Target, an ABM domain-containing protein: MSEVAVVALIVAKPGAEAKLLEQLEGIVGPTRSEEGALQYDLHRDLQEPRRFIFIERWASEAALAAHARSAHIDAYKRAAADWIESSEIRVASKVA

Starting binder, a nanobody (VHH): QVQLQESGGGLVQAGGSLRLSCTTSGFTDDLVNESWFRQAPGEEREFVGAIQGKTGRKNYADSVKGRFTISRDNAKNTFYLQMNSLKTEDTAVYYCAAKIRRRGSGIYYQYWGQGTQVTVSS

Predicted starting complex, target first:
């Protein structure tokens, strides 16, 4: 299977919501410019305002892997590390 | 039909400047970004820089930051790559591209120009 879907959940530490959001917004444009980026949309959880959600589609696992090692993701991880309480990523193939 | 056409490539001395243009037409859906890529012989195509359609925010590959600038002229349906302080390693075929969000699915679709050669001599 070539195309993959991703759901990523990132929870800000209490009080760090605005700082984390600024960093997350900063990676949207560069990520959307990557080859193989088919969808990359940032959301805020309706019930937990400290939780942010990416809904993503990638042309291949290779494209997703290149994204994970990209310079803008490396920079984001360093800049945002102190503001993140937790994160979770699920990678899936489409069933229906 | 979405179409992109590059122009402005050529031969230039190291340290010199060159401006590439990309004329666009047929954008009927939401523009995600407009971008430049390049490919040297025997290399994979590499990202150079982009300008975001909604926000106008720009991002560049580290290798060109401070030397290259993207700009857009909506009245002329054209976006540009201003290349300053050129180095021999900038020699490549330069491609413009546009990423469009298709209505309904929300899936992005990328359209490419045909490329223009830039050669930087020492």
């Amino acid at each position: 299977m070539s195309e993959v879907a991703v759901v990523a959940l990132i929870v800000a530490k209490p009080g760090a919501e605005a700082k984390l959001l600024e960093q997350l917004e900063g990676i949207v444009g560069p990520t959307r410019s990557e080859e193989g980026a088919l969808q990359y949309d940032l959301h805020r959880d309706l019930q937990e305002p400290r939780r942010f959600i990416f809904i993503e589609r990638w042309a291949s696992e290779a494209a997703l892997a290149a994204h994970a090692r990209s310079a803008h993701i490396d920079a984001y991880k360093r800049a945002a590390a102190d503001w993140i309480e937790s994160s979770e990523i699920r990678v899936a193939s489409k069933v229906a | 039909q979405v179409q992109l056409q590059e122009s402005g490539g050529g031969l230039v001395q190291a340290g010199g400047s060159l401006r590439l243009s990309c004329t666009t037409s047929g954008f009927t859906d939401d523009l995600v970004n407009e971008s430049w890529f390049r490919q040297a012989p025997g290399e994979e195509r590499e990202f150079v820089g982009a300008i975001q359609g909604k926000t106008g925010r720009k991002n560049y590959a580290d290798s060109v930051k401070g030397r290259f600038t993207i700009s857009r002229d909506n009245a002329k349906n054209t976006f540009y790559l201003q290349m300053n302080s050129l180095k021999t390693e900038d020699t490549a075929v330069y491609y413009c591209a546009a990423k469009i969000r298709r209505r309904g699915s929300g899936i992005y679709y990328q359209y490419w120009g045909q490329g223009t050669q830039v050669t930087v001599s020492s």

The site centres on the target's helical residues Gly29, Pro30, Arg32 and Ser33, the loop that follows (Glu34, Glu35, Ala37) and a strand from Leu38 to Asp41, with the target's Arg57 nearby. The binder meets the helix with CDR1, CDR2 and framework residues, while CDR3 reaches from Arg32 across the loop and strand. Numbering is sequential along each chain and follows no antibody scheme. All structures and changes in binding here are computed, not measured.

Bottom line on R101Y+I107V: much poorer predicted binding. In the starting CDR3, Arg101 forms a salt bridge with target Asp41, and Ile107 rests against target Leu38 and Arg57. The swaps remove a charge and shorten a hydrophobic side chain. The variant cannot be placed reliably on the target, and either swap could be responsible.

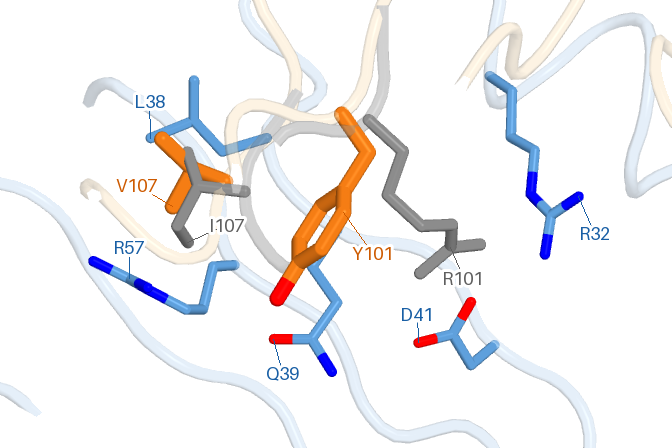
R101Y+I107V beside target Arg32, Leu38, Asp41 and Arg57, with old side chains in gray, new ones in orange and target residues in blue. These views use one predicted model apiece and draw its polar contacts as dashes; the text counts only contacts that most of the models share.

Predicted affinity for K99Q: a steep decline from the running best. Lys99 in CDR3 hydrogen-bonds to the target backbone at Arg32, Glu34 and Ala37. No dependable complex emerges with glutamine, which is shorter and neutral and probably cannot hold these carbonyls as lysine's ammonium group does.

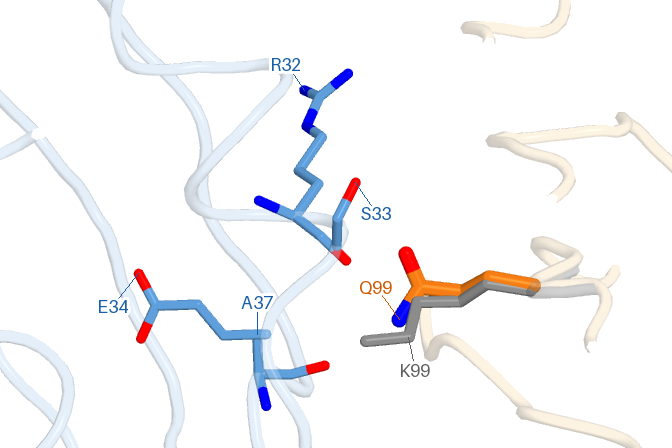
K99Q, overlaid on the earlier design's pose, with target Arg32, Glu34 and Ala37.

The Y108F variant is a keeper, predicted to bind the target far better, and becomes the running best. Tyr108 in CDR3 lies against target Arg32, Leu38 and Gln39 and makes a main-chain hydrogen bond with Leu38. Phenylalanine keeps all of this but gives up the hydrogen bonds to target Arg32 and the Tyr40 backbone. The ring seems to be what this spot needs, and burying the hydroxyl may cost more than its bonds repay.

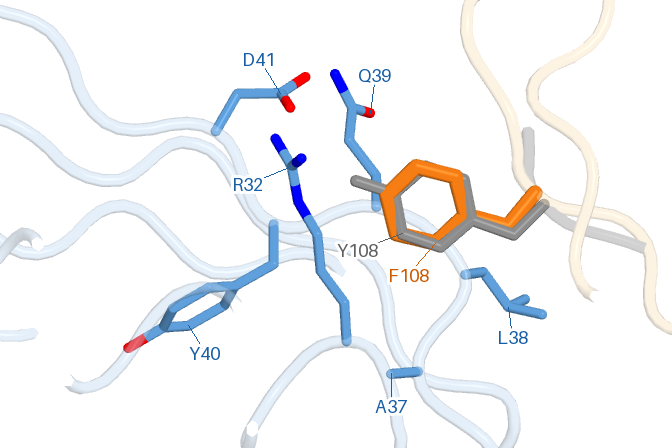
Y108F among target Arg32, Leu38, Gln39 and Tyr40.

R101Y alone is expected to impair binding severely. The binder's Arg101 sits near the like charge of target Arg32, but that drawback is apparently outweighed by its salt bridge to Asp41. Tyrosine cannot form the bridge and yields no credible bound structure. This swap may well suffice to explain R101Y+I107V.

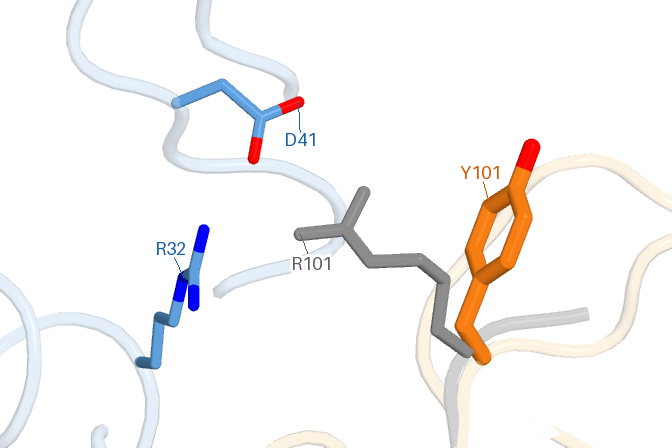
R101Y with target Arg32 and Asp41.

Bottom line on V32Q+R101Y: far poorer computed binding. Val32 in CDR1 leans on target Arg32, and glutamine puts a longer, polar group in its place. The binding mode remains unresolved, so V32Q does not rescue R101Y, though its own effect is hidden.

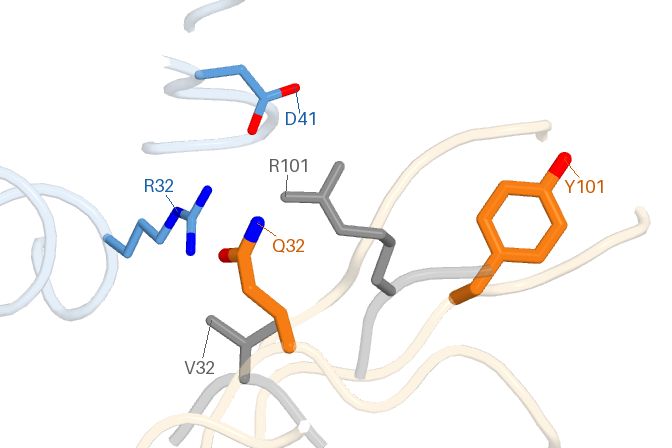
V32Q+R101Y with target Arg32 and Asp41.

Modelled affinity for N33D+F108I: a large decline from the running best. Asn33 in CDR1 hydrogen-bonds to target Ser33 and the Arg32 backbone, and aspartate lacks its amide donor. Isoleucine meanwhile replaces the flat ring of binder Phe108 with a branched chain. There is no trustworthy structure, and the two effects cannot be separated.

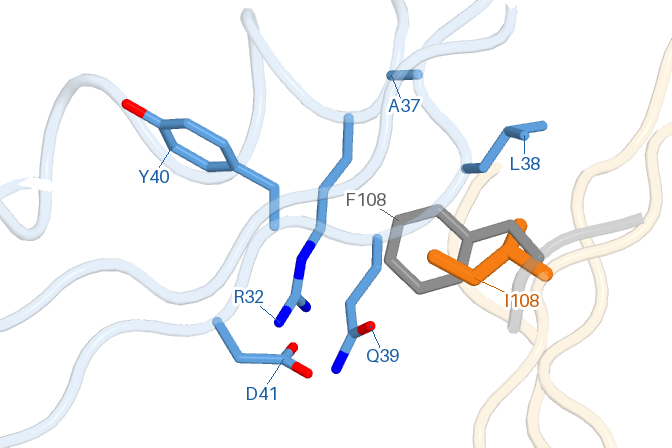
F108I, overlaid on the earlier design's pose, with target Arg32, Leu38 and Gln39.

The V32Y+N59L variant is dropped, as it is predicted to bind much worse. Tyrosine adds bulk where binder Val32 meets target Arg32, and leucine removes the polarity of Asn59, the CDR2 residue against target Pro30. The new contacts are uncertain, and this pair alone does not show which swap matters.

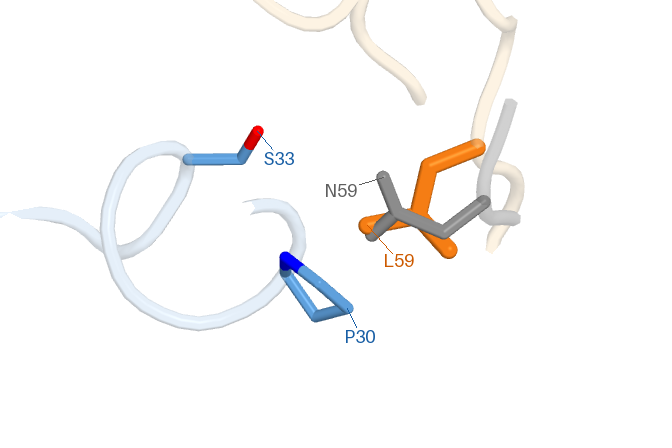
N59L with target Pro30 and Ser33.

N33Y+G106V is predicted to weaken binding greatly. Tyrosine replaces the compact amide that ties binder Asn33 to the target helix. Gly106 in CDR3 only grazes target Leu38 and Gln39, but valine could restrict the loop's shape. Either crowding or loop strain might explain why no convincing complex forms.

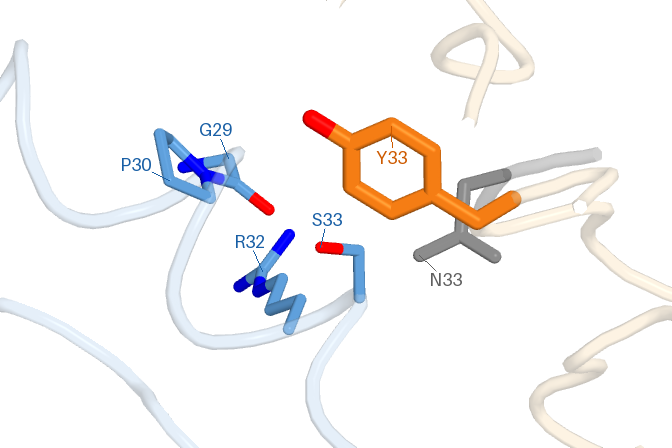
N33Y with target Gly29, Pro30, Arg32 and Ser33.

Bottom line on I107F+F108L: much weaker modelled binding. In the running best, Ile107 touches target Arg57 and Phe108 lies against target Arg32, Leu38 and Gln39. Shifting the aromatic ring one place along CDR3 leaves no reliable fit, which suggests that keeping this pair hydrophobic is not enough.

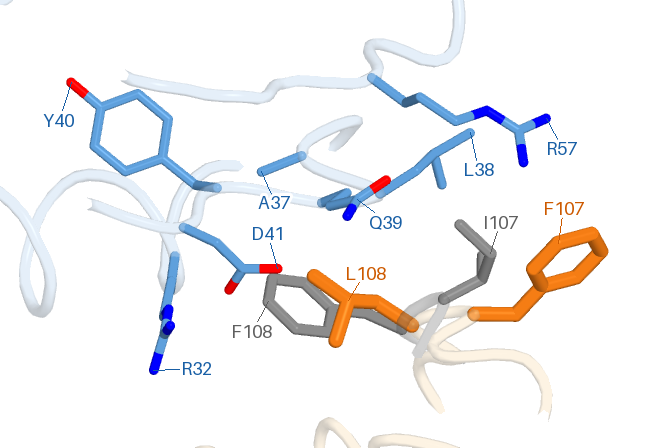
I107F+F108L, overlaid on the earlier design's pose, with target Arg32, Leu38, Gln39 and Arg57.

Predicted affinity for F108L alone: a sharp fall from the running best. Losing the binder's ring is enough to leave its placement unsettled. Leucine is hydrophobic too, but presumably lacks the broad, flat face that suits target Arg32 and the adjoining strand.

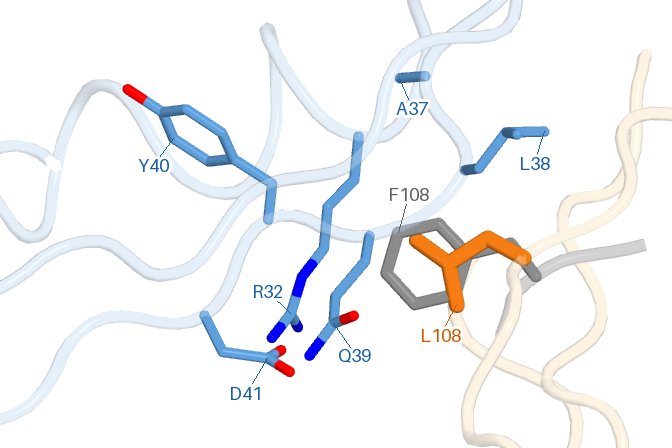
F108L with target Arg32, Leu38 and Gln39.

The N59L variant brings no real gain or loss in predicted binding, so the running best keeps Asn59. Leucine sits against target Pro30 just as asparagine does, and the contact seems not to need an amide. This points to V32Y as the likely problem in V32Y+N59L.

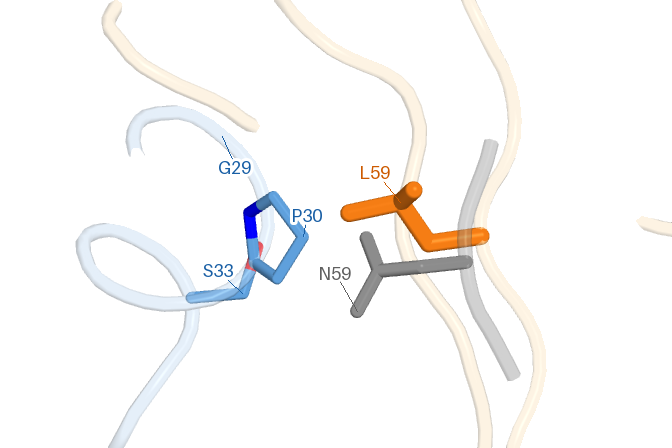
N59L with target Gly29, Pro30 and Ser33.

V32A is expected to impair binding badly. Alanine lacks the branches that binder Val32 presents to target Arg32, and the variant finds no clear position on the target. Taken with the tyrosine result, this suggests a space that fits valine closely.

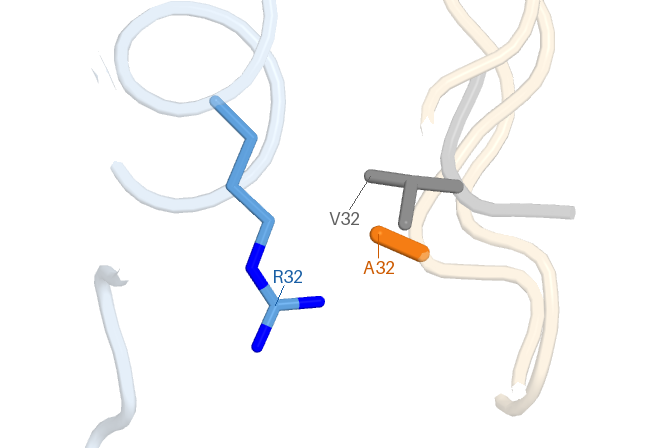
V32A with target Arg32.

Bottom line on Q52F+F108Y: far poorer predicted binding. Gln52 in CDR2 lies on target Gly29 and hydrogen-bonds to its backbone and to Ser33, bonds that a phenylalanine side chain cannot make. F108Y, however, undoes the earlier large gain. The modelled complex is unreliable, and the share due to Q52F is unclear.

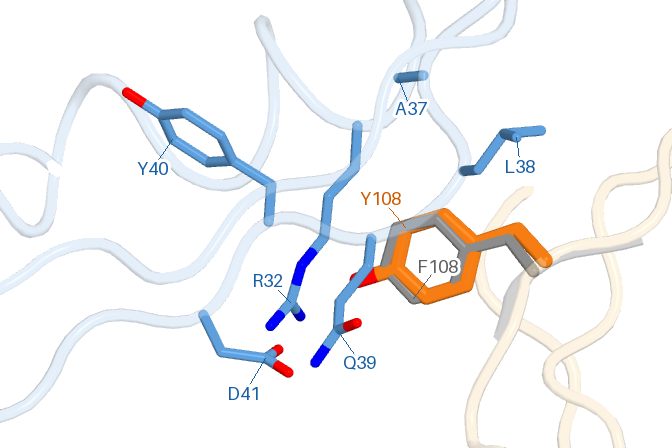
F108Y with target Arg32, Leu38, Gln39 and Tyr40.

Computed affinity for I107L+F108K: a major decline from the running best. Leucine changes the branching next to target Arg57, while lysine replaces the binder's ring with a positive charge near target Arg32. Lost packing and repulsion are plausible causes, but neither swap is isolated and the new contacts cannot be read.

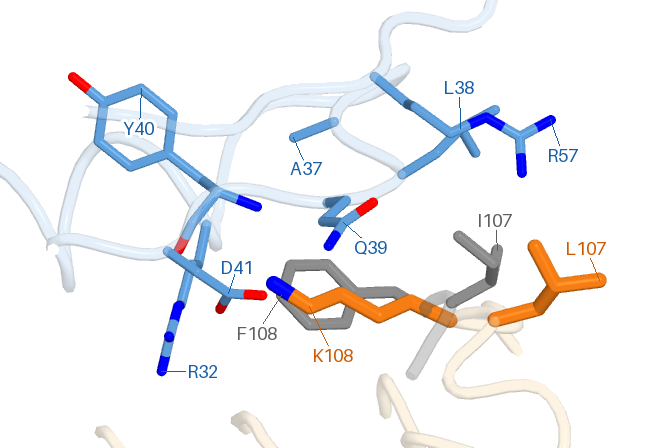
I107L+F108K, overlaid on the earlier design's pose, with target Arg32, Leu38, Gln39 and Arg57.

The N33V+F108Y variant is dropped, with much worse predicted binding. Binder Val33 touches target Arg32 but loses asparagine's hydrogen bonds, while Tyr108 bonds to target Arg32, Asp41 and the Tyr40 backbone. The surroundings shift as well. Binder Gln52 trades its bond to Ser33 for one to Arg32 and touches target Val28, framework Phe37 meets target Ser33, and framework Arg45 loses its salt bridge to target Glu35. The added contacts apparently do not compensate, and the return to tyrosine could by itself account for a large loss.

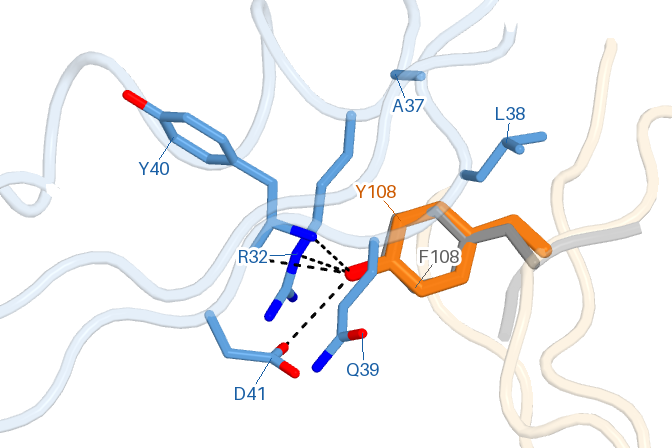
F108Y with target Arg32, Tyr40 and Asp41.

K99L is predicted to weaken binding greatly. Leucine's side chain offers no hydrogen bonds to the target backbone at Arg32, Glu34 and Ala37, and no well-defined complex results. As with glutamine, the likely cause is the loss of the long reach and charged tip of binder Lys99.

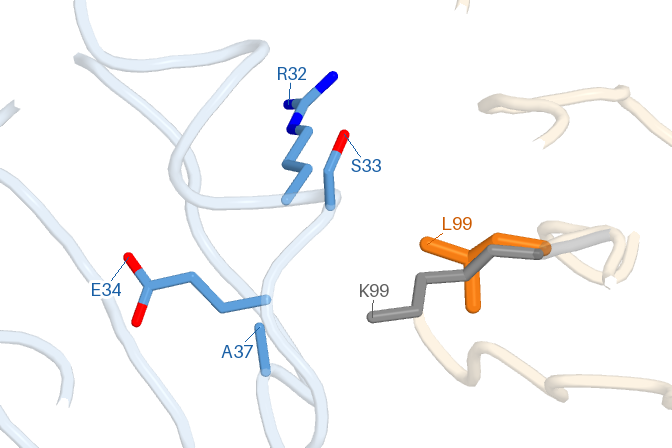
K99L, overlaid on the earlier design's pose, with target Arg32, Glu34 and Ala37.

Bottom line on R57K+I100V: improved predicted binding, and both swaps join Y108F in the running best. Neither binder position, 57 in CDR2 or 100 in CDR3, holds a lasting contact with the target before or after. The contacts therefore do not explain the gain, and neither swap can take the credit alone.

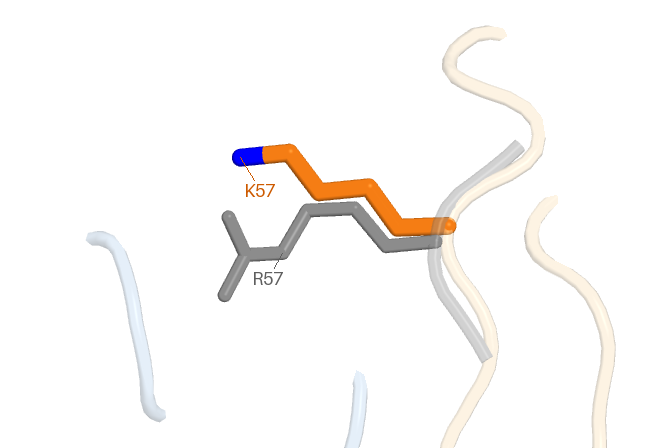
R57K in the binder, with no target residue near enough to be drawn.

Predicted affinity for F108H: a steep decline from the running best. Histidine keeps a flat ring at this CDR3 position, yet gives no dependable fit. Being smaller and more polar than phenylalanine, it probably lies less well against target Arg32, Leu38 and Gln39.

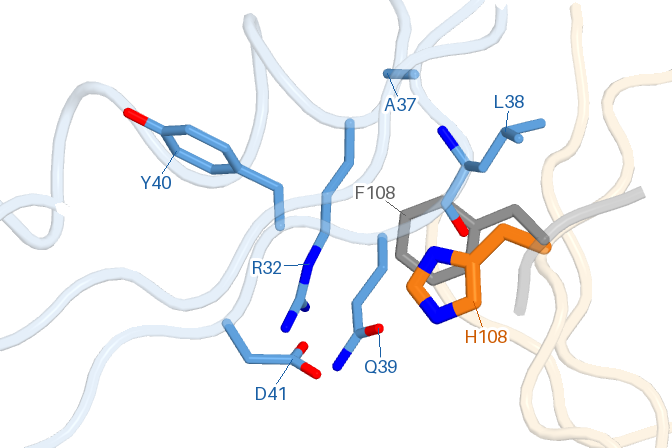
F108H with target Arg32, Leu38 and Gln39.

The N59R+I107T variant is dropped, since it is expected to bind far worse. Binder Arg59 still meets target Pro30. Thr107 touches target Leu38 and exchanges isoleucine's packing against target Arg57 for a hydrogen bond, while framework Phe47 loses contact with target Ser33. Reduced nonpolar packing may be the cause, but it cannot be assigned to either swap.

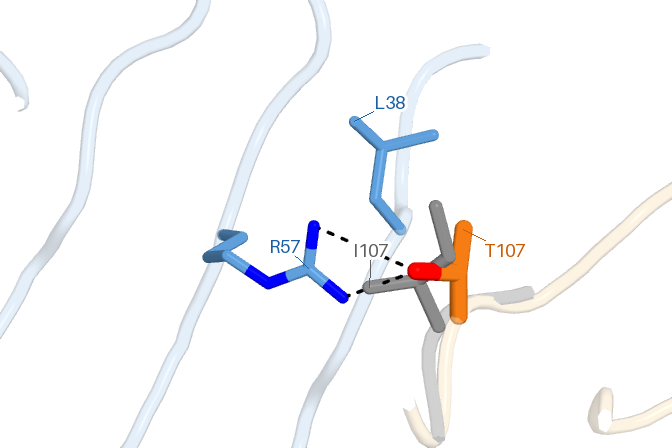
I107T with target Leu38 and Arg57.

The overall best design is R57K+I100V+Y108F: QVQLQESGGGLVQAGGSLRLSCTTSGFTDDLVNESWFRQAPGEEREFVGAIQGKTGKKNYADSVKGRFTISRDNAKNTFYLQMNSLKTEDTAVYYCAAKVRRRGSGIFYQYWGQGTQVTVSS

It is predicted to bind far better than the start, with moderate confidence in the modelled interface.

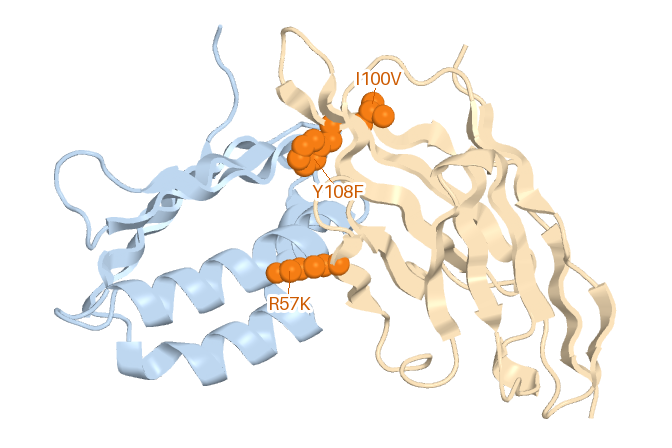
The whole final complex, with the target in pale blue, the binder in pale orange and the side chains changed by R57K+I100V+Y108F as orange spheres.

The predictions favor a binder that surrounds target Arg32 and grips the neighbouring loop and strand. In CDR3, that means phenylalanine at 108 against target Arg32, Leu38 and Gln39, lysine at 99 for the backbone carbonyls, and arginine at 101 for target Asp41. In CDR1, it means valine at 32. Single swaps support each of these choices.

The evidence is less direct for the binder's amides Asn33 and Gln52, which bond to the target helix, and for hydrophobic Ile107, because they change only in paired swaps. Framework Arg45 and Trp112 meet target Glu35, and Phe47 meets Ser33, though none is varied. Binder position 59 accepts asparagine or leucine, and Lys57 with Val100 is favored as a pair.

The changes to avoid, by these predictions, are removing the positive charge at binder position 99 or 101, shrinking or probably enlarging Val32, and putting an aliphatic or more polar side chain at 108, even one that adds hydrogen bonds.